Binder variants for the DUF5615 family PIN-like protein from Flavobacteriales bacterium

Target sequence, possibly one domain of the protein: MKFLVDVCLSREVAGAVAAAQGNCLHWLAIGPDNARDSEIMAWCTTNDHVLITADQDFGSILKYTGAKGPSVILLRTPDHAPATVVPLVLDVIERFAKELKDGCLIAVDERAARLRRLPIE
Starting binder, a 74-residue minibinder: GNYYRVVRFNFESMVDHYFKALILLIKASGLGEELLELFRDRYRRRNGRLSREDYQEMLRIYREARRRRRRRRQ

This is the structural model for those sequences.
């Protein structure tokens, strides 16, 4: 399973996930820092990547478009420092591997992961 | 159909992920082998059962090391 880390998260997050999972890219290795959200999502769908982001807009896009993918891990933590987000991302990836392959949105904060299947109503 | 599922985190079930994350971040940040050995040794001495206090101390050490490296960047 392949992962893409959005611009709003550090390259260190992408590096740690890559070391754990074998396949993780940071968006700045692929495209510009001003890419549209739809461009990033289309790239993830075409290249079969799960998106890891803190940008709430991706959740809204999935809801409004009724899209079946890409799967999104959406961070809602109080900060996005690598030491805050990486342990949660690693746990979510291991716990929900099947759901992430099937298409889901996982909203993650320090207390819980909340999962919805795609498409969102 | 769609469904909603909630999984709550607790420290004891996640301690291995917390430890693994620190190890991976030290490697990704280039903070050095000495810090890796310090953290691995603590994990080993606790038989993989780090307390929250053990983890918080390790996290504090990691953050200080990262802060010192950032001050030395261009």

Everything below is computed, not measured: a model predicted each complex and scored its interface, and the outcomes are those scores compared.

1. The first variant carried a single mutation, Val7→Pro, in the binder's first strand. It came out far behind the starting design, which was the running best at this point, in the prediction. Val7 had packed against the target's Arg95 and Phe96 and paired backbone to backbone with its Ala113. Pro7 only grazed Arg111 and Ala112, and the neighboring Arg5 lost both its backbone pairing with Leu115 and its salt bridge with Glu99. The likely reason is that proline has no backbone N–H to offer a strand pairing.

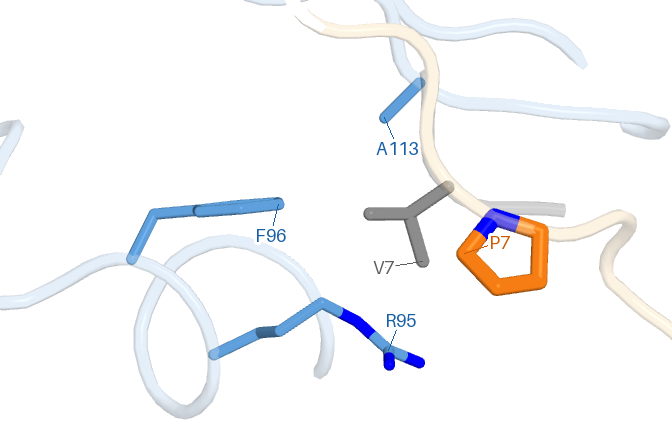
Val7→Pro with the target's Arg95, Phe96 and Ala113; the old side chain is gray, the new one orange and the target's residues blue. In every panel, a dashed line is a polar contact in that particular model; the discussion ignores those that don't recur across predictions.

2. The next variant paired Phe9→Arg, in the loop after the first strand, with Lys20→Arg in the first helix. In the prediction it fell far behind the running best. Phe9 had been packed among the target's Leu88, Val108, Arg111, Ala112 and Ala113, with a backbone pairing to Arg111, while Lys20 lay against Leu90. The model found no reliable placement for the variant, so its new contacts can't be read. A charged side chain probably suits the largely nonpolar surroundings of residue 9 poorly, but the two mutations were not separated.

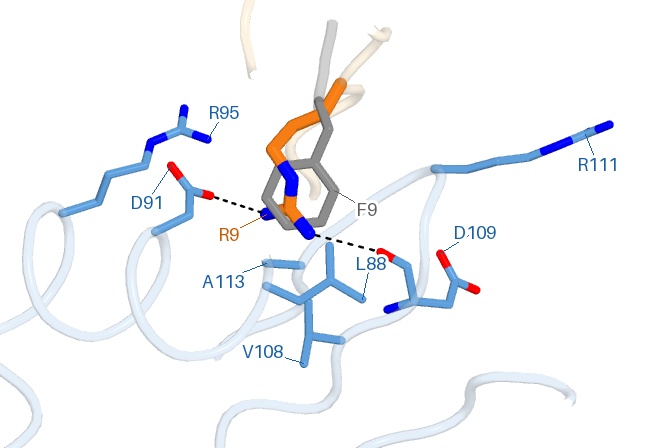
Phe9→Arg with the target's Leu88, Asp91, Arg95, Val108, Asp109, Arg111 and Ala113.

3. Leu24→Glu, in the middle of the binder's first helix, was tested alone and came out behind in the prediction. Leu24 had rested on the target's Ala16. Glu24 still touched Ala16 and reached Ala19 as well, but Lys20 lost its contact with Leu90 and Leu25 its contact with Glu12. An acidic group set against small, nonpolar alanines, with no positive partner, is a plausible cause. Leucine stayed at 24.

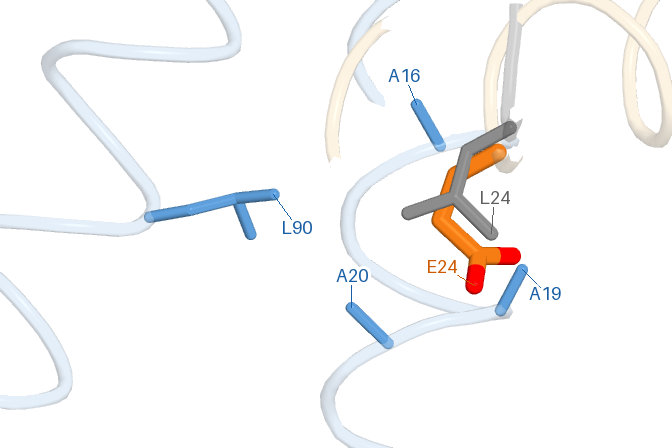
Leu24→Glu with the target's Ala16, Ala19, Ala20 and Leu90.

4. Two first-helix mutations came together here, Tyr18→Met and Lys20→Gln. The pair came out ahead in the prediction, and both were carried forward. The contacts hardly moved: residue 18 still packed on the target's Pro87 and residue 20 on Leu90, while the binder's Met14 picked up a contact with Pro87. That small gain may have helped, but the contacts don't show which mutation mattered more.

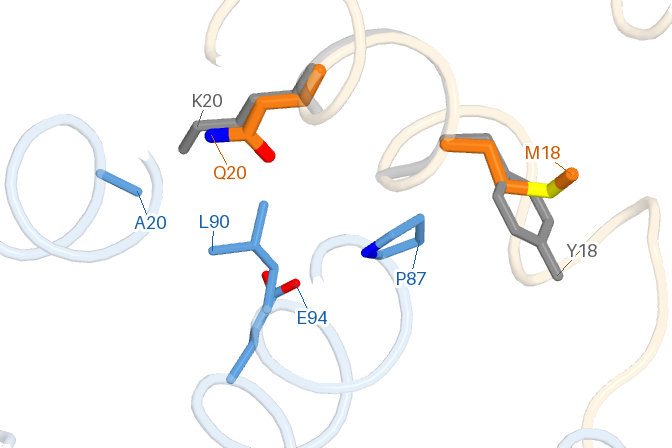
Tyr18→Met and Lys20→Gln with the target's Ala20, Pro87, Leu90 and Glu94.

5. This variant combined four mutations: Gly1→Lys at the binder's start, Arg8→Tyr in the first strand, Met14→Tyr in the first helix and Tyr62→His in the third. It ended far behind the running best in the prediction. Before the change, Gly1's backbone had hydrogen-bonded to the target's Glu121, Arg8 had sat near the like-charged Arg111, Met14 had packed on Pro87, Leu88 and Asp91, and Tyr62 had made only light contact with Glu12 and Ala83. With no dependable model of the new interface, the loss can't be assigned to any one of the four.

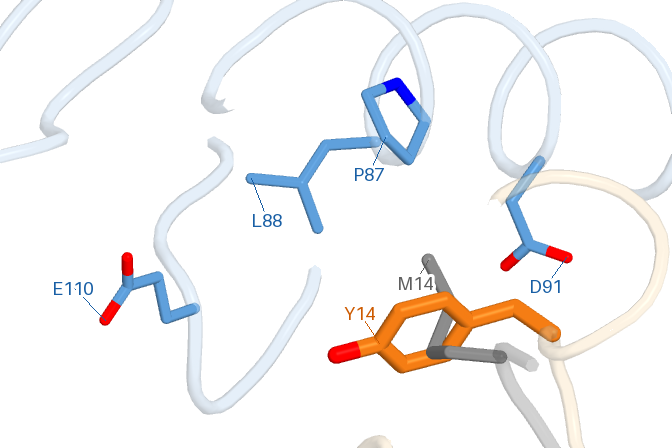
Met14→Tyr with the target's Pro87, Leu88, Asp91 and Glu110.

6. Position 14 came up again, this time alone, as Met14→Glu. The variant came out behind in the prediction. Methionine had covered the target's Pro87, Leu88 and Asp91. Glutamate kept only Asp91, a residue of its own charge, and although it formed a salt bridge with Arg95, the binder's His17 lost its hydrogen bond to Asp91. The new salt bridge apparently did not make up for the lost nonpolar packing and the repulsion between two acids. Met14 remained.

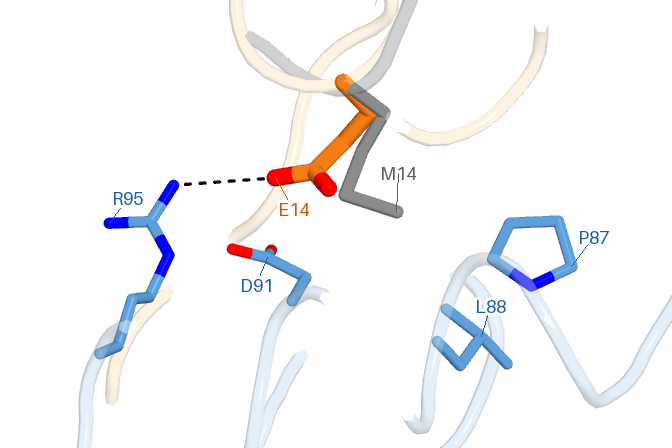
Met14→Glu with the target's Pro87, Leu88, Asp91 and Arg95.

7. Asn2→Gln, Phe9→Ser, Ser13→His and Leu25→Arg were introduced together, and the variant came out far behind in the prediction. Two of the replaced residues had been well buried: Phe9 in its cluster around the target's Leu88 and Val108, and Leu25 against Glu12, Ala16, Pro82 and Ala83. Asn2 had packed on Arg117, and Ser13 had only brushed Asp91 and Arg95. Swapping two large nonpolar side chains for polar ones is the likeliest source of trouble, though the new interface could not be modelled with confidence.

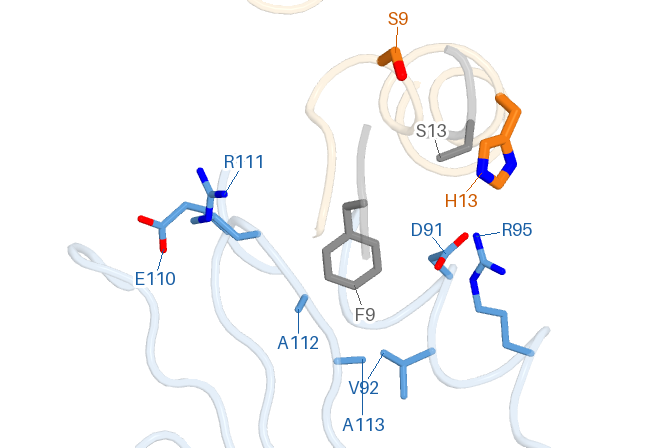
Phe9→Ser and Ser13→His, laid onto the earlier design's pose, with the target's Asp91, Val92, Arg95, Glu110, Arg111, Ala112 and Ala113.

8. Here Gly1→Gln was joined by His17→Ser in the first helix. Together they came out behind the running best in the prediction. Residue 1 lost its backbone hydrogen bond to the target's Glu121. His17 had packed on Leu90, Asp91 and Glu94 and hydrogen-bonded to both acids, whereas Ser17 made only faint contact with Pro87, Asp91 and Glu94. Gln20 also came away from Leu90, though Leu24 gained Ala20. Serine's smaller size probably explains the thinner contact at 17, but the share of each mutation is unknown.

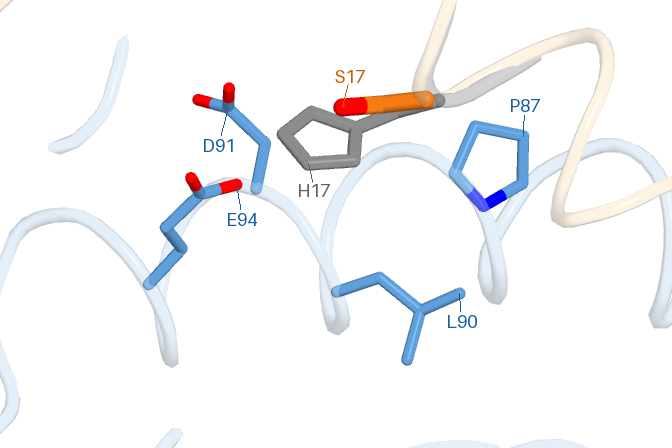
His17→Ser with the target's Pro87, Leu90, Asp91 and Glu94.

9. Val7→Leu and Tyr62→Phe were tried as a pair and came out behind in the prediction. The contacts don't explain why. Leu7 kept everything Val7 had: the packing on the target's Arg95 and Phe96 and the backbone pairing with Ala113. Phe62 settled more firmly on Ala83 than Tyr62 had, and Phe9 even gained a contact with Asp91. Valine and tyrosine were retained.

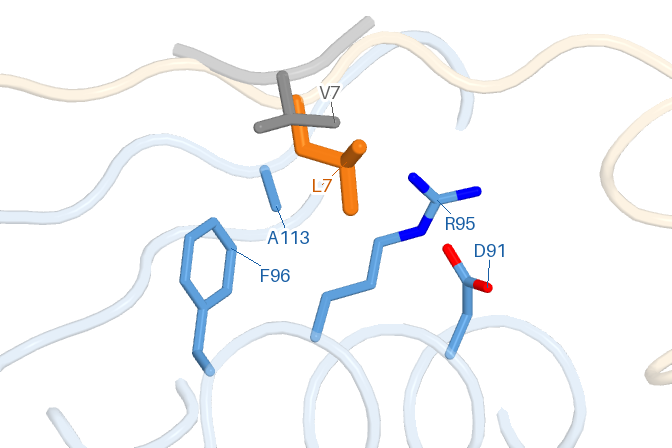
Val7→Leu with the target's Asp91, Arg95, Phe96 and Ala113.

10. Val7→Arg, on its own, came out ahead in the prediction and became part of the running best. Arg7 held on to the packing against the target's Arg95 and Phe96 and to the backbone pairing with Ala113, and it added a salt bridge with Asp91. It also sits near Arg95, which shares its charge. The new attraction to Asp91 seems to outweigh that cost.

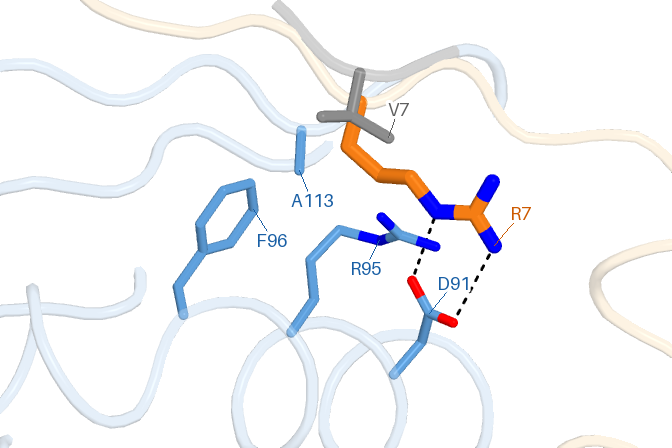
Val7→Arg with the target's Asp91, Arg95, Phe96 and Ala113.

11. Four mutations were combined in this variant: Tyr3→Gly, Arg7→Gln, Met14→Trp and Leu24→Met. It came out far behind in the prediction. Tyr3 had packed on the target's Arg114, Leu115 and Arg116, Arg7 had its salt bridge with Asp91, Met14 covered Pro87 and Leu88, and Leu24 lay on Ala16, Ala19 and Ala20. Glycine has no side chain to pack and glutamine no charge to pair with Asp91, so both may have contributed, but no trustworthy pose exists to test this.

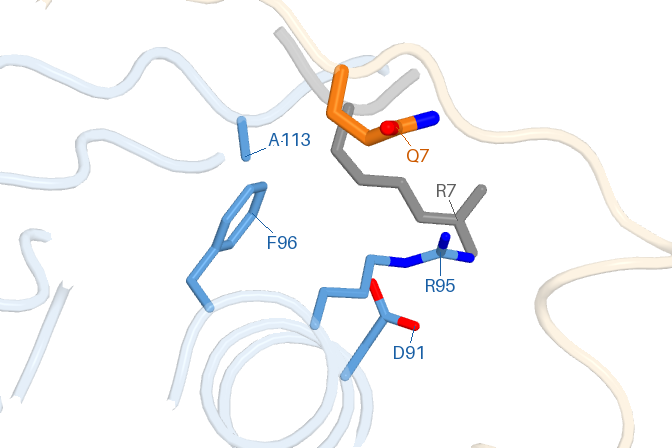
Arg7→Gln with the target's Asp91, Arg95, Phe96 and Ala113.

12. Gln20→Arg was examined alone in the first helix, and the variant came out behind in the prediction. Gln20 had packed on the target's Leu90; Arg20 made no lasting contact with the target at all. Elsewhere there were gains, with Tyr4 reaching Glu99, Arg5 reaching Leu115 and Arg7 reaching Ala113, yet they did not compensate. Losing the contact with Leu90 is the simplest explanation. Glutamine was kept.

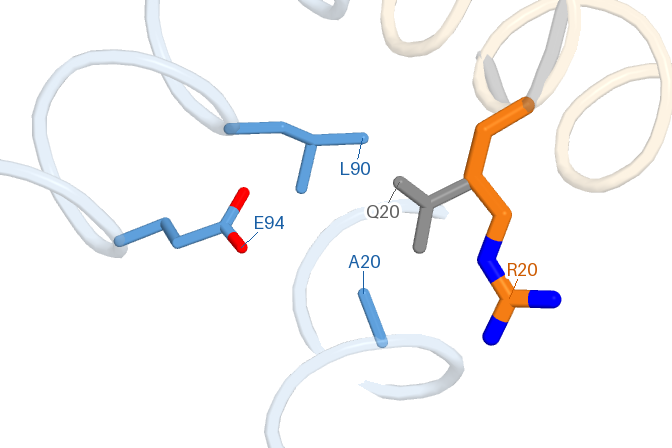
Gln20→Arg with the target's Ala20, Leu90 and Glu94.

13. Three prolines and an arginine went in at once: Arg7→Pro, Arg8→Pro, His17→Pro and Gln20→Arg. The result was far behind the running best in the prediction. Arg7 had been paired with the target's Ala113 through its backbone and with Asp91 through its charge, and His17 had hydrogen-bonded to Asp91 and Glu94. Arg8 had barely met the target. Prolines within a strand and a helix probably disturbed the binder's own fold as well as these contacts, though the model gave no firm interface to inspect.

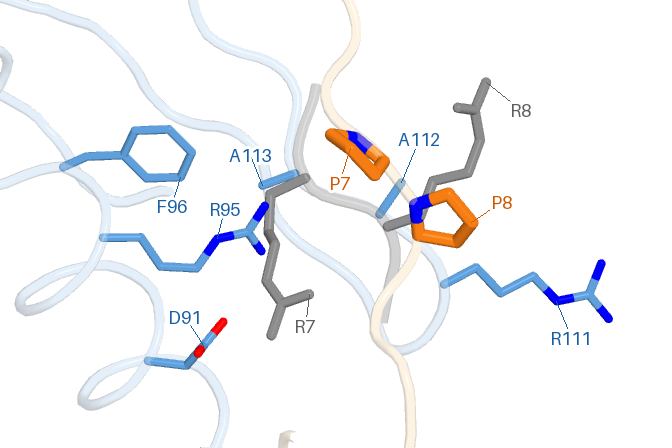
Arg7→Pro and Arg8→Pro with the target's Asp91, Arg95, Phe96, Arg111, Ala112 and Ala113.

14. The next set was Phe9→Leu, Met14→Gln, Leu24→Val and, in the third helix, Leu59→Tyr. It came out far behind in the prediction. Phe9 and Met14 had both packed on the target's Leu88, Leu24 had covered three alanines (16, 19 and 20), and Leu59 had merely skimmed Ala83. Leucine is nonpolar but lacks the aromatic ring of phenylalanine, and glutamine is more polar than methionine; either change could have weakened the packing. Without a confident pose, the blame can't be divided.

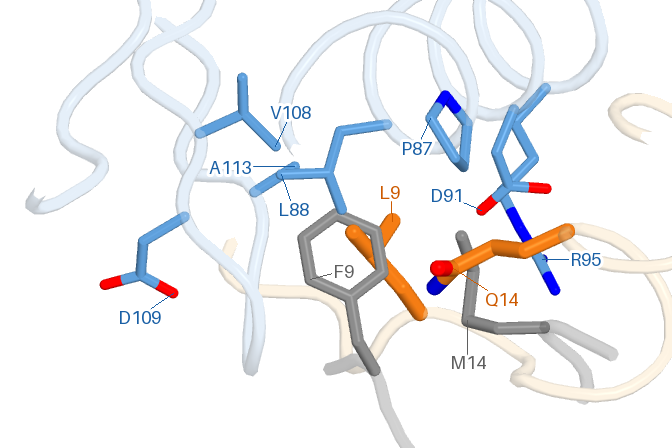
Phe9→Leu and Met14→Gln with the target's Pro87, Leu88, Asp91, Arg95, Val108, Asp109 and Ala113.

15. Asp16→Arg, His17→Ser and Leu24→Ala in the first helix were combined with Ile61→Glu in the third. This variant came out ahead in the prediction, and all four mutations were carried forward. Asp16 had no steady contact, while Arg16 formed a salt bridge with the target's Glu94, an attraction of opposite charges that may account for part of the gain. Ser17 kept a hydrogen bond to Asp91 but gave up Leu90 and Glu94. Ala24 still touched Ala16, and residue 61 met nothing before or after. Some contacts were lost too: Gln20 with Leu90, Leu25 with Val86 and Ser29 with Glu12.

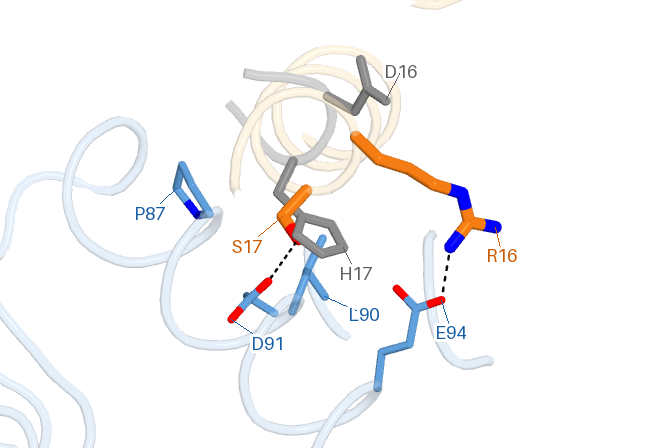
Asp16→Arg and His17→Ser with the target's Pro87, Leu90, Asp91 and Glu94.

16. The last variant joined Tyr4→Glu, Val6→Leu, Arg16→His and Tyr55→Phe. It came out behind in the prediction. Glu4 exchanged Tyr4's packing on the target's Arg116 for a salt bridge with Arg117 and a backbone pairing with Leu115, and Leu6 stayed on Arg114 as Val6 had. His16, however, scarcely touched Glu94, and Phe55 lost the light contact Tyr55 had made with Ala83 and Pro87. Losing the salt bridge at Glu94 may have cost more than the new one gained, but the four were never separated.

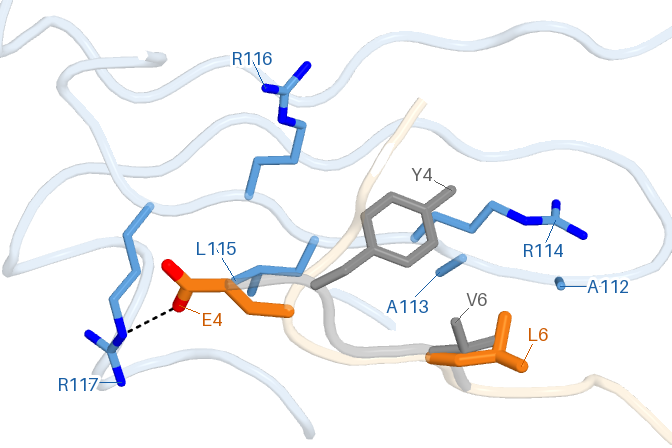
Tyr4→Glu and Val6→Leu with the target's Ala112, Ala113, Arg114, Leu115, Arg116 and Arg117.

The overall best was therefore the fifteenth variant, predicted to be far ahead of the starting design. It carries Val7→Arg, Asp16→Arg, His17→Ser, Tyr18→Met, Lys20→Gln, Leu24→Ala and Ile61→Glu.

Final binder: GNYYRVRRFNFESMVRSMFQALIALIKASGLGEELLELFRDRYRRRNGRLSREDYQEMLREYREARRRRRRRRQ

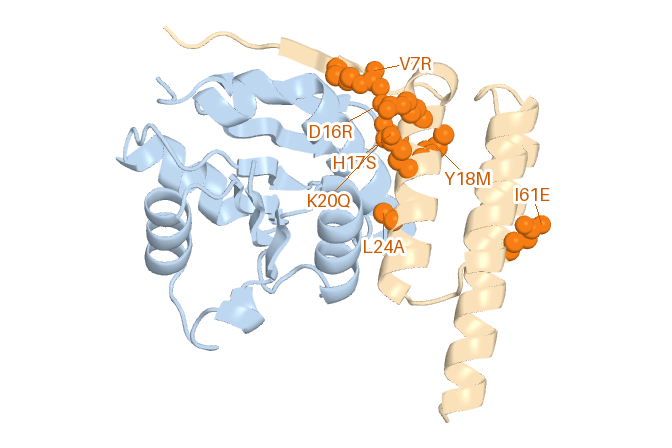
The whole final complex, with the target in pale blue, the binder in pale orange and the side chains that differ from the start as orange spheres.

What this target wants from a binder

The predictions favor a first strand that pairs with the target's edge through binder residues 5, 7 and 9, which meet Leu115, Ala113 and Arg111. Proline at 7 should be avoided. The clearest single gain was arginine there, opposite Asp91.

The target's helix carrying Asp91, Glu94 and Glu99 favors positive partners. Arg5 and Arg7 fill that role, and Arg16 probably does too, although it arrived with other mutations. Positive charge is not welcome everywhere, since arginine at 20 did worse than glutamine when tested alone.

Next to these charges lies a nonpolar patch around Pro87, Leu88 and Val108. It appears to want Phe9 and Met14. Glutamate at 14 was unfavorable by itself; the other replacements at 9 and 14 all failed in combinations, so they are weaker evidence. Position 24, facing Ala16, suits a nonpolar side chain better than an acid. Alanine there was part of a successful set, but its own effect is unknown, as is that of Ser17, which appeared in one losing and one winning combination.